Mutating a minibinder against an anti-sigma factor antagonist

The target is an anti-sigma factor antagonist from Leptospiraceae, possibly one domain of the full protein. Its site is a mostly helical surface with a hydrophobic center, bordered by polar loops and several lysines. The binder has 63 residues and meets this surface with two helices. All structures and binding effects described here are computed, and none has been measured.

Target sequence: MVIRETSSNQVVVITIEGEVDLYNAKELKDILDDKMRKHQYEIVVNLEKVPFMDSSGIGTLVTAMYKLKKYHGNLKVCSVHGSVAKVFKMTGMESHLEVFDTEEMAVQSLISERNSHSD

Starting binder sequence: PSKKEIIAIIRILLKIEIKLLMEIEDLEEEGKEDSEEAIEKQKIVDKIAKILSKIKRYEVKNN

Folding the sequences together gives this model.
């Protein structure tokens, strides 16, 4: 599993390449926790290059999202496809995480939420 | 079990797994990541993850 990080307008974009499972989900958790320690509370996870994700990967993303909400942030996902899209649908993941077709849409969604709370 | 029942079981197990993960996070924030409670919850999480992995493979092959 390879993880790349970029940022755009104070939104951190984490791009994952490779499978996410119980053997490497802790690495993902540690990266997300590091962003929270650095006060980076608006995160997009790009799953375009993720061919497989099990419940450990899903649990890591959902728990990180709930932690970010404690800091009035959020975590959103984008570019879910193939096997991962089937798992997301089967598990009812839309009740936990917002999923967007593209990275730009997910980033813009977070920026929109930020602006609605600035009042 | 029916396809609908299998999906319901998957969703229940995932909800339990997420709840346990959040409880483990709370224990870590209290400095209790090495407690018996955190270790036992992690063991249950690992078992649920393995069960869900096996169910997912079965569902895919029978579609």
């Amino acid at each position: 599993m390879v993880i790349r990080e970029t940022s755009s307008n104070q939104v951190v974009v984490i791009t994952i390449e490779g499978e996410v499972d119980l053997y490497n989900a802790k690495e993902l958790k540690d990266i997300l926790d590091d962003k929270m320690r650095k006060h980076q509370y608006e995160i997009v996870v790009n799953l375009e290059k993720v061919p497989f994700m099990d419940s450990s990967g899903i649990g890591t993303l959902v728990t990180a999202m709930y932690k970010l909400k404690k800091y009035h942030g959020n975590l959103k996902v984008c570019s879910v496809h193939g096997s991962v899209a089937k798992v997301f649908k089967m598990t009812g993941m839309e009740s936990h995480l917002e999923v967007f077709d593209t990275e730009e849409m997910a980033v813009q969604s977070l920026i929109s939420e930020r602006n609605s709370h600035s009042d | 079990p029916s396809k609908k029942e299998i999906i319901a079981i998957i969703r229940i197990l995932l909800k339990i797994e997420i709840k346990l993960l959040m409880e483990i996070e709370d224990l870590e924030e209290e400095g209790k990541e090495d407690s018996e409670e955190a270790i036992e919850k992690q063991k249950i999480v690992d078992k649920i993850a393995k069960i869900l992995s096996k169910i997912k493979r079965y569902e895919v092959k029978n579609n």

Every mutation is in the binder, and each variant is compared with the parent sequence, meaning the best design up to that point.

The first variant combines I18V and A49F. In the first helix, I18 rests against the target's V62 and H96, while A49, in the second, only grazes the target's S55 and S56. The pair is expected to reduce affinity, and the model cannot place this binder reliably. Valine may leave a gap, or phenylalanine may crowd the serines, but the two effects cannot be separated.

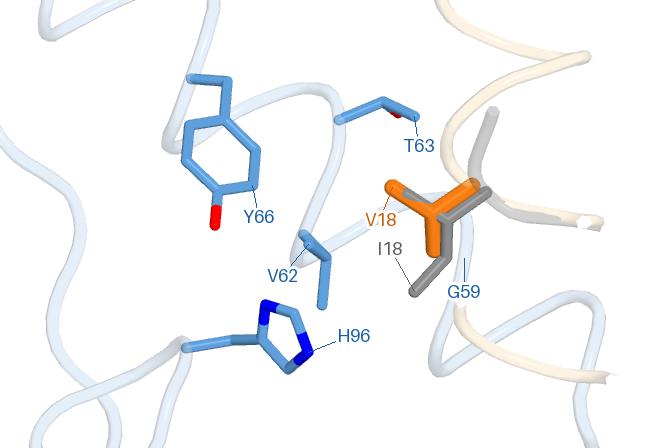
I18V near the target's V62 and H96, with the old side chain in gray, the new one in orange and target residues in blue. Dashes in these pictures mark polar contacts in a single prediction; the description keeps to bonds found in a majority of the models.

E28F replaces a first-helix glutamate that forms a salt bridge with the target's K29. This variant is a poorer predicted binder, with no dependable bound structure. An aromatic ring cannot balance the lysine's charge, so losing the ion pair is a plausible cause.

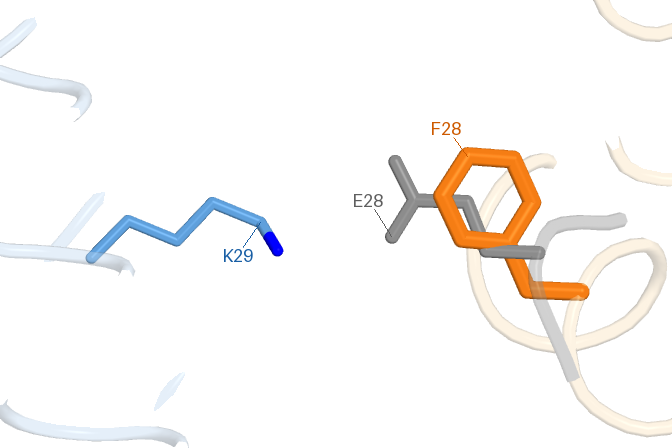
E28F beside the target's K29.

Next come R11F, E17D, K50R and N63Q together. R11 hydrogen bonds to the backbone of the target's K89 and M90 and lies against T91, and E17 hydrogen bonds to the target's S55. K50 brushes the target's L22, while the terminal N63 has no stable partner. The set is expected to reduce affinity sharply, and its placement is uncertain. Phenylalanine cannot donate arginine's hydrogen bonds and aspartate has less reach than glutamate, though neither can be singled out.

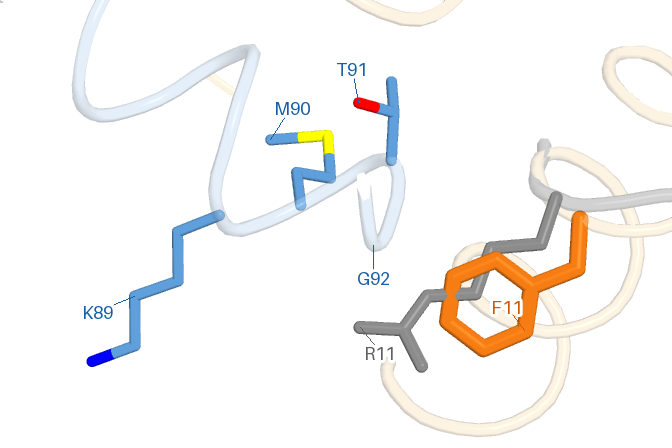
R11F, with the variant laid onto the parent's pose, near the target's K89, M90, T91 and G92.

L14M alters a first-helix leucine that sits against the target's I58 and T91. The result is a better predicted binder. Methionine keeps both contacts and also reaches the target's S55, probably because its longer, unbranched chain adapts to the hollow between them. This variant becomes the parent sequence.

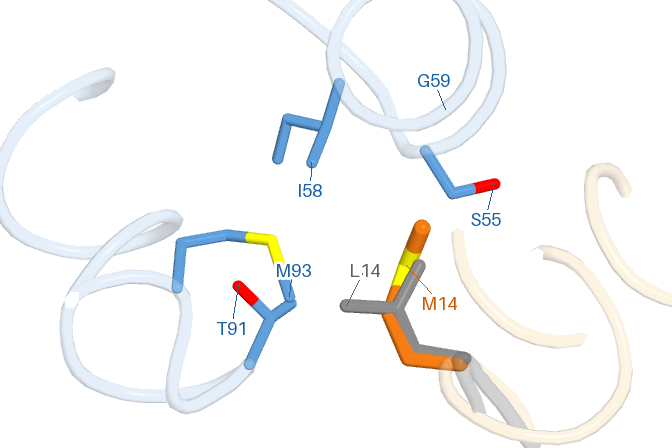
L14M among the target's S55, I58, T91 and M93.

A49G removes the methyl group that lightly meets the target's S55 and S56. On its own, this mutation is expected to reduce affinity. Glycine retains only a faint contact with S55. So small a change in contacts explains little, and glycine's tendency to loosen a helix may contribute.

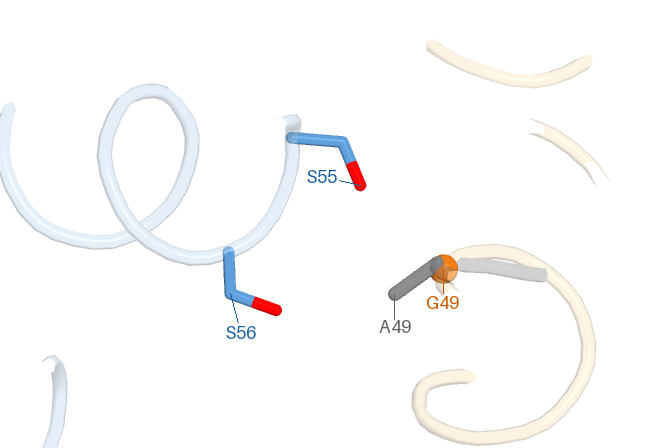
A49G next to the target's S55 and S56.

The next variant pairs L21M with S53N. L21 covers the target's G59 and T63, whereas S53, in the second helix, has no regular partner. Together they are expected to enhance affinity. M21 covers the same two residues, and N53 gains a hydrogen bond to the target's D54. The binder's M14 now also reaches the target's M93, while I18 leaves the target's H96. An amide suits the exposed aspartate, but the gain belongs to the pair, and both mutations are carried forward.

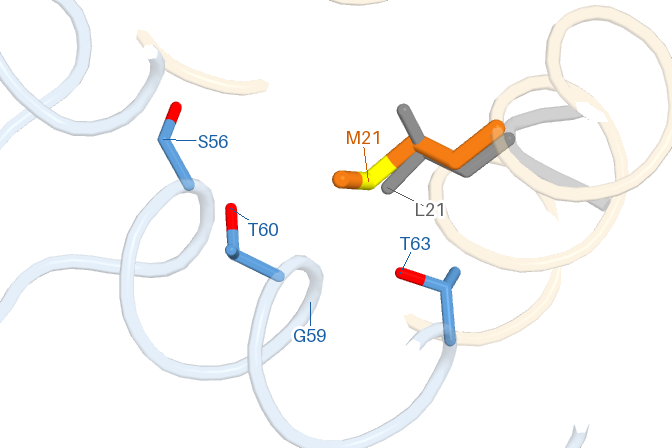
L21M with the target's S56, G59, T60 and T63.

K56D reverses the charge of a second-helix lysine that lies along the target's F52, V87 and M90. This is a far better predicted binder. Aspartate contacts the target's F52, D54 and S55, hydrogen bonding to S55 through both backbone and side chain, while the binder's E17 shifts its bond from the target's S55 to S56. S55 begins a helix, where free backbone NH groups tend to welcome a carboxylate. That may outweigh the nearby negative charge of D54. The mutation joins the parent sequence.

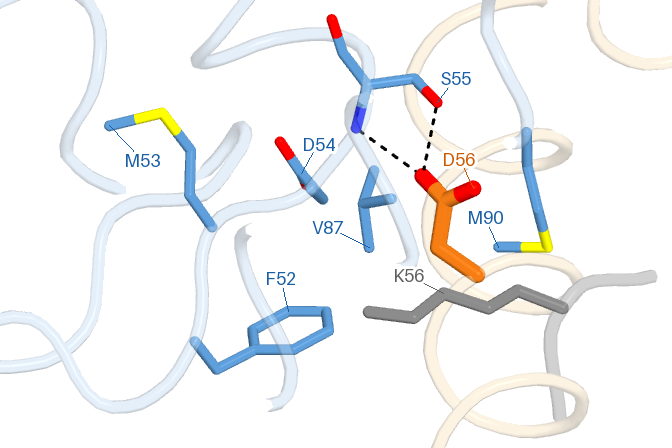
K56D near the target's F52, D54, S55, V87 and M90.

E17K, E25D, L52V and N53T are introduced at once. In the parent, E17 bonds to the target's S56, E25 pairs with its K29 and K67, L52 leans on its S55, and N53 touches its L22 and bonds to D54. The combination is a much poorer predicted binder. Yet D25, V52 and T53 keep essentially the same partners, and K17 bonds to the backbone of the target's S55. The contacts do not explain so large a drop, though valine and threonine both favor helices less than leucine does.

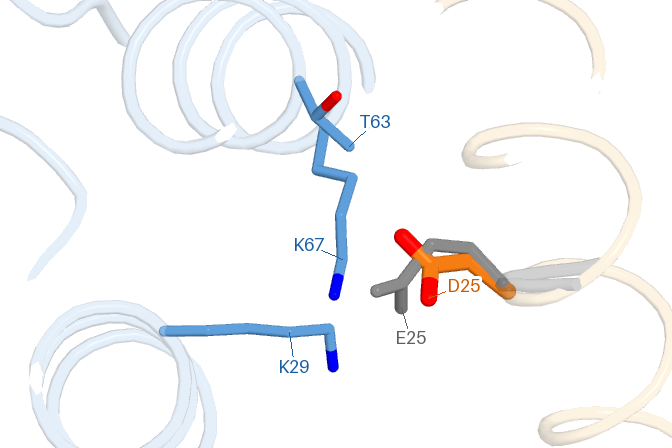
E25D with the target's K29, T63 and K67.

E40R reverses a second-helix charge that has no steady contact with the target. Predicted affinity is essentially unchanged. Arginine finds no partner either, presumably because the position is too far from the site. The parent sequence keeps glutamate.

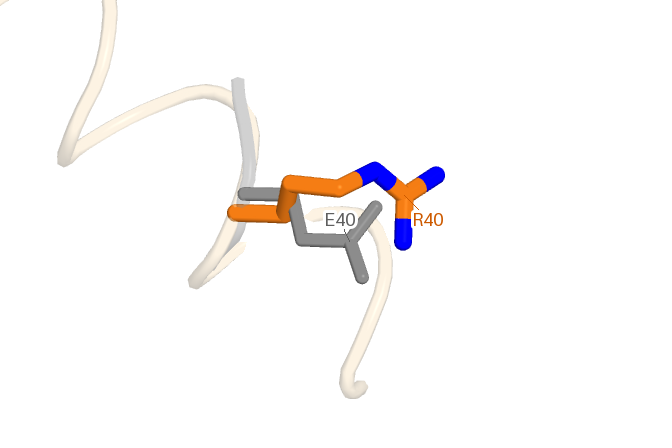
E40R, with no target residue close enough to be drawn.

Another variant carries R11W, M14S, I18M and D56H. On the target, R11 bonds to the K89 and M90 backbone, M14 nestles among S55, I58, T91 and M93, I18 meets G59, V62 and M93, and D56 bonds to S55. These mutations are expected to reduce affinity. M18 keeps its partners, but W11 only skims the surface, S14 retains just T91, and H56 reaches V87 and M90 while losing the S55 bonds. Lost hydrogen bonds and thinner packing could both contribute.

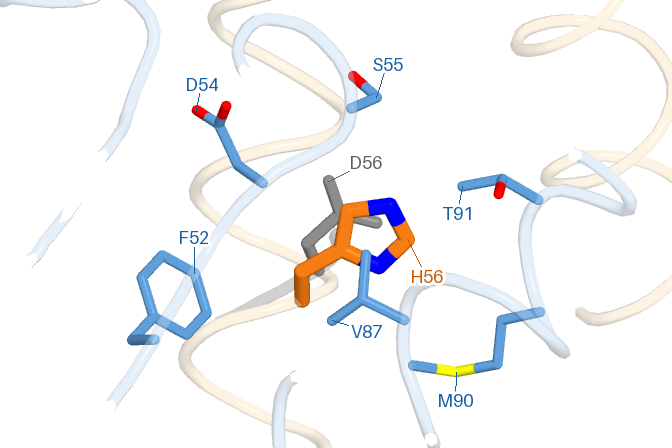
D56H near the target's F52, D54, S55, V87 and M90.

E17P, E29Q, L52K and R57N make up the following variant. E17 bonds to the target's S56, E29 pairs with its K70, L52 rests on its S55, and R57 forms salt bridges with its E19 and D21 while lying against F52. Predicted binding is far poorer, and no trustworthy complex emerges. Proline probably disrupts the first helix, the two amides give up ion pairs, and lysine puts a charge in a packing position. Any of these could be responsible.

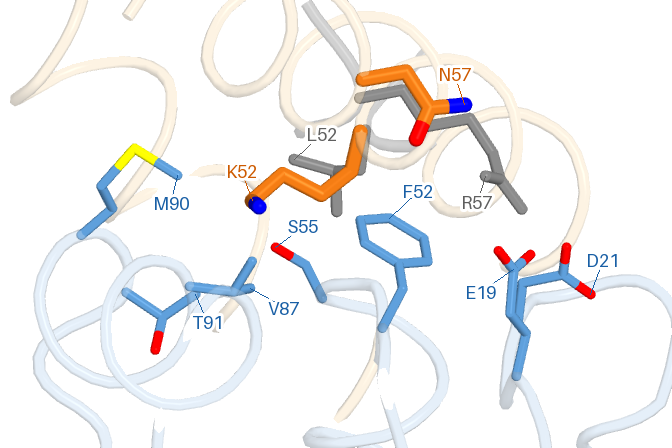
R57N and L52K, with the variant laid onto the parent's pose, near the target's E19, D21, F52 and S55.

M14Y puts a ring in place of the methionine lodged among the target's S55, I58, T91 and M93. The variant is a poorer predicted binder. Tyrosine touches S55, M90 and T91 but misses I58 and M93, and the binder's D56 loses one bond to S55. Taken with the leucine and serine variants, this suggests that the hollow prefers a long, flexible, nonpolar chain.

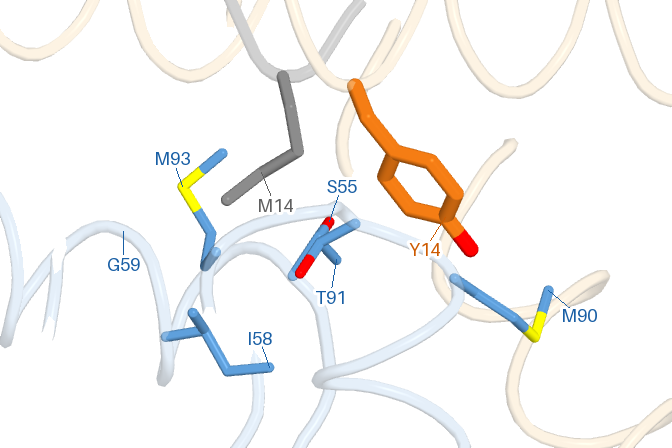
M14Y among the target's S55, I58, M90, T91 and M93.

M22L changes a first-helix methionine lying against the target's T63 and Y66. It leaves expected affinity about where it was. Leucine meets the same two residues, so this patch seems to accept either hydrophobic shape. Methionine stays in the parent sequence.

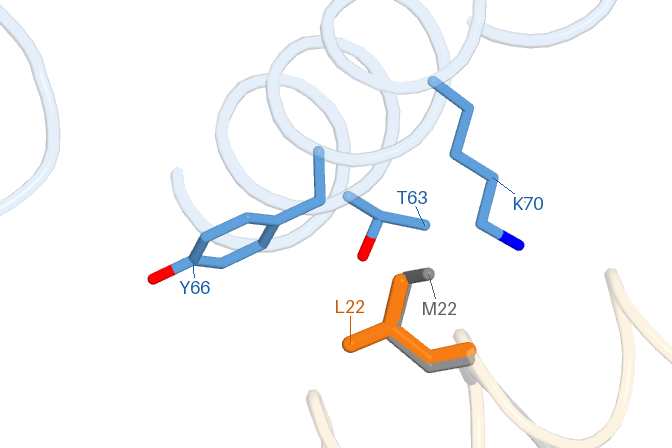
M22L beside the target's T63, Y66 and K70.

The next variant brings together E17M, I18L, A49G and E59M. On the target, E17 bonds to S56, I18 contacts G59, V62 and M93, A49 now touches L22, and E59 lies against M90. The outcome is a better predicted binder. M17 trades the hydrogen bond for contact with S55, L18 and M59 keep their predecessors' partners, and G49 sits lightly near the target's L22 and S56. Replacing two glutamates with methionines may make the interface cheaper to bury. A49G was unfavorable alone in an earlier parent and may simply be tolerated here. All four are carried forward.

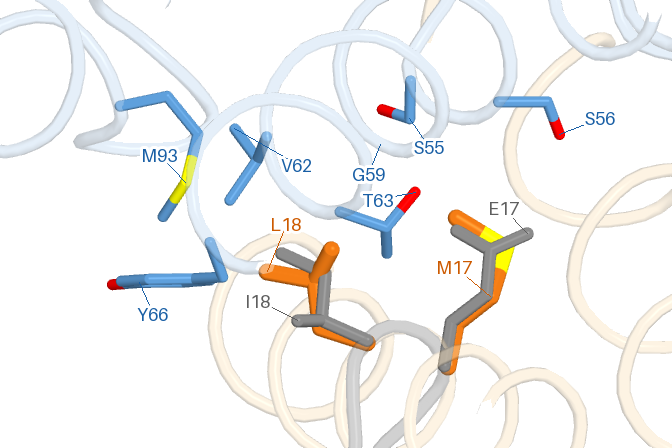
I18L and E17M near the target's S55, S56, G59, V62 and M93.

D56V replaces the aspartate that bonds to the target's S55 and adjoins its F52, D54 and V87. This single mutation is expected to reduce affinity greatly. Valine keeps only the V87 contact, and the binder's R57 loses its salt bridges to the target's E19 and D21. Lysine, histidine and valine all lack the S55 bonds, which supports the idea that aspartate anchors this part of the second helix.

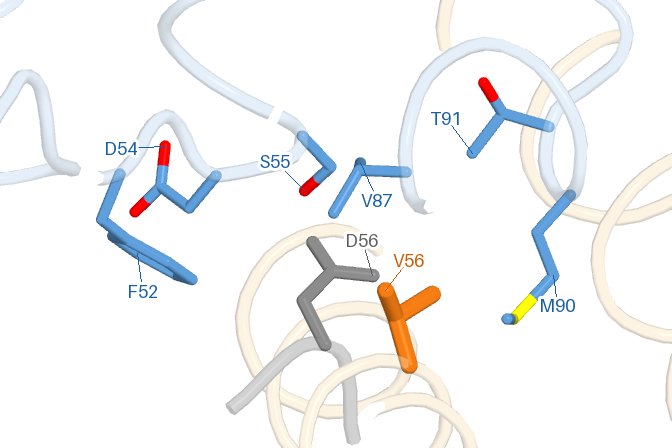
D56V near the target's F52, D54, S55 and V87.

E25Q neutralizes a first-helix glutamate that pairs with the target's K29 and K67 but also lies close to its D33. The variant is about as good a predicted binder as its parent. Glutamine gives up the salt bridges, stays against K67 and hydrogen bonds to the backbone of the target's T63. That bond and relief from D33's like charge may offset the loss. The mutation is not kept.

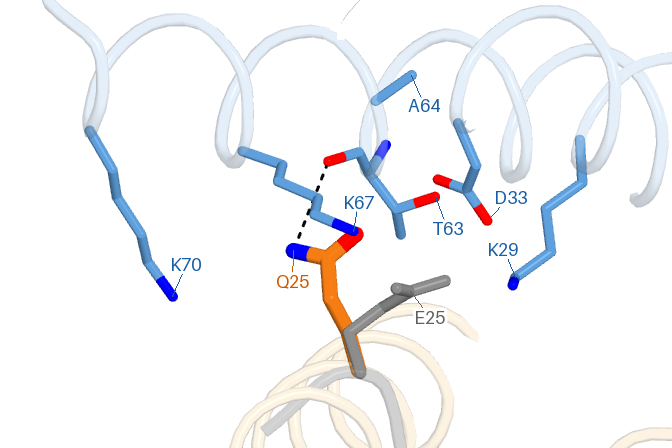
E25Q among the target's K29, D33, T63 and K67.

The best design overall carries L14M, E17M, I18L, L21M, A49G, S53N, K56D and E59M. It is a far better predicted binder than the starting sequence, and its interface is modelled with confidence.

Final binder sequence: PSKKEIIAIIRILMKIMLKLMMEIEDLEEEGKEDSEEAIEKQKIVDKIGKILNKIDRYMVKNN

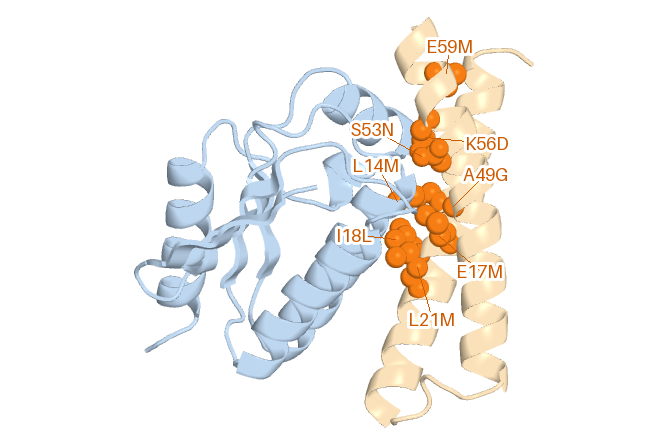
The final complex, with the target in pale blue, the binder in pale orange and side chains that differ from the start as orange spheres.

The predictions favor a binder with a pliable hydrophobic center and specific polar contacts around it. Binder positions 10, 14, 18, 21 and 22 cover the target's I58, G59, V62, T63, Y66, M90, T91 and M93 with aliphatic side chains. Methionine is preferred at 14, while methionine and leucine serve equally at 22. Methionines at 17, 21 and 59 fit too, although their support comes only from combined mutations.

The clearest polar preference is aspartate at binder position 56, bonded to the target's S55. Around it, the favored design uses N53 against the target's D54, R57 against its E19 and D21, and R11 against its K89 and M90 backbone. Acids at binder positions 26 and 28 meet the target's K70 and K29, while position 25 accepts glutamate or glutamine. The predictions argue against tyrosine at 14, phenylalanine at 28 and giving up the aspartate at 56. With less certainty, they also discourage aromatic rings at 11 and proline within the first helix.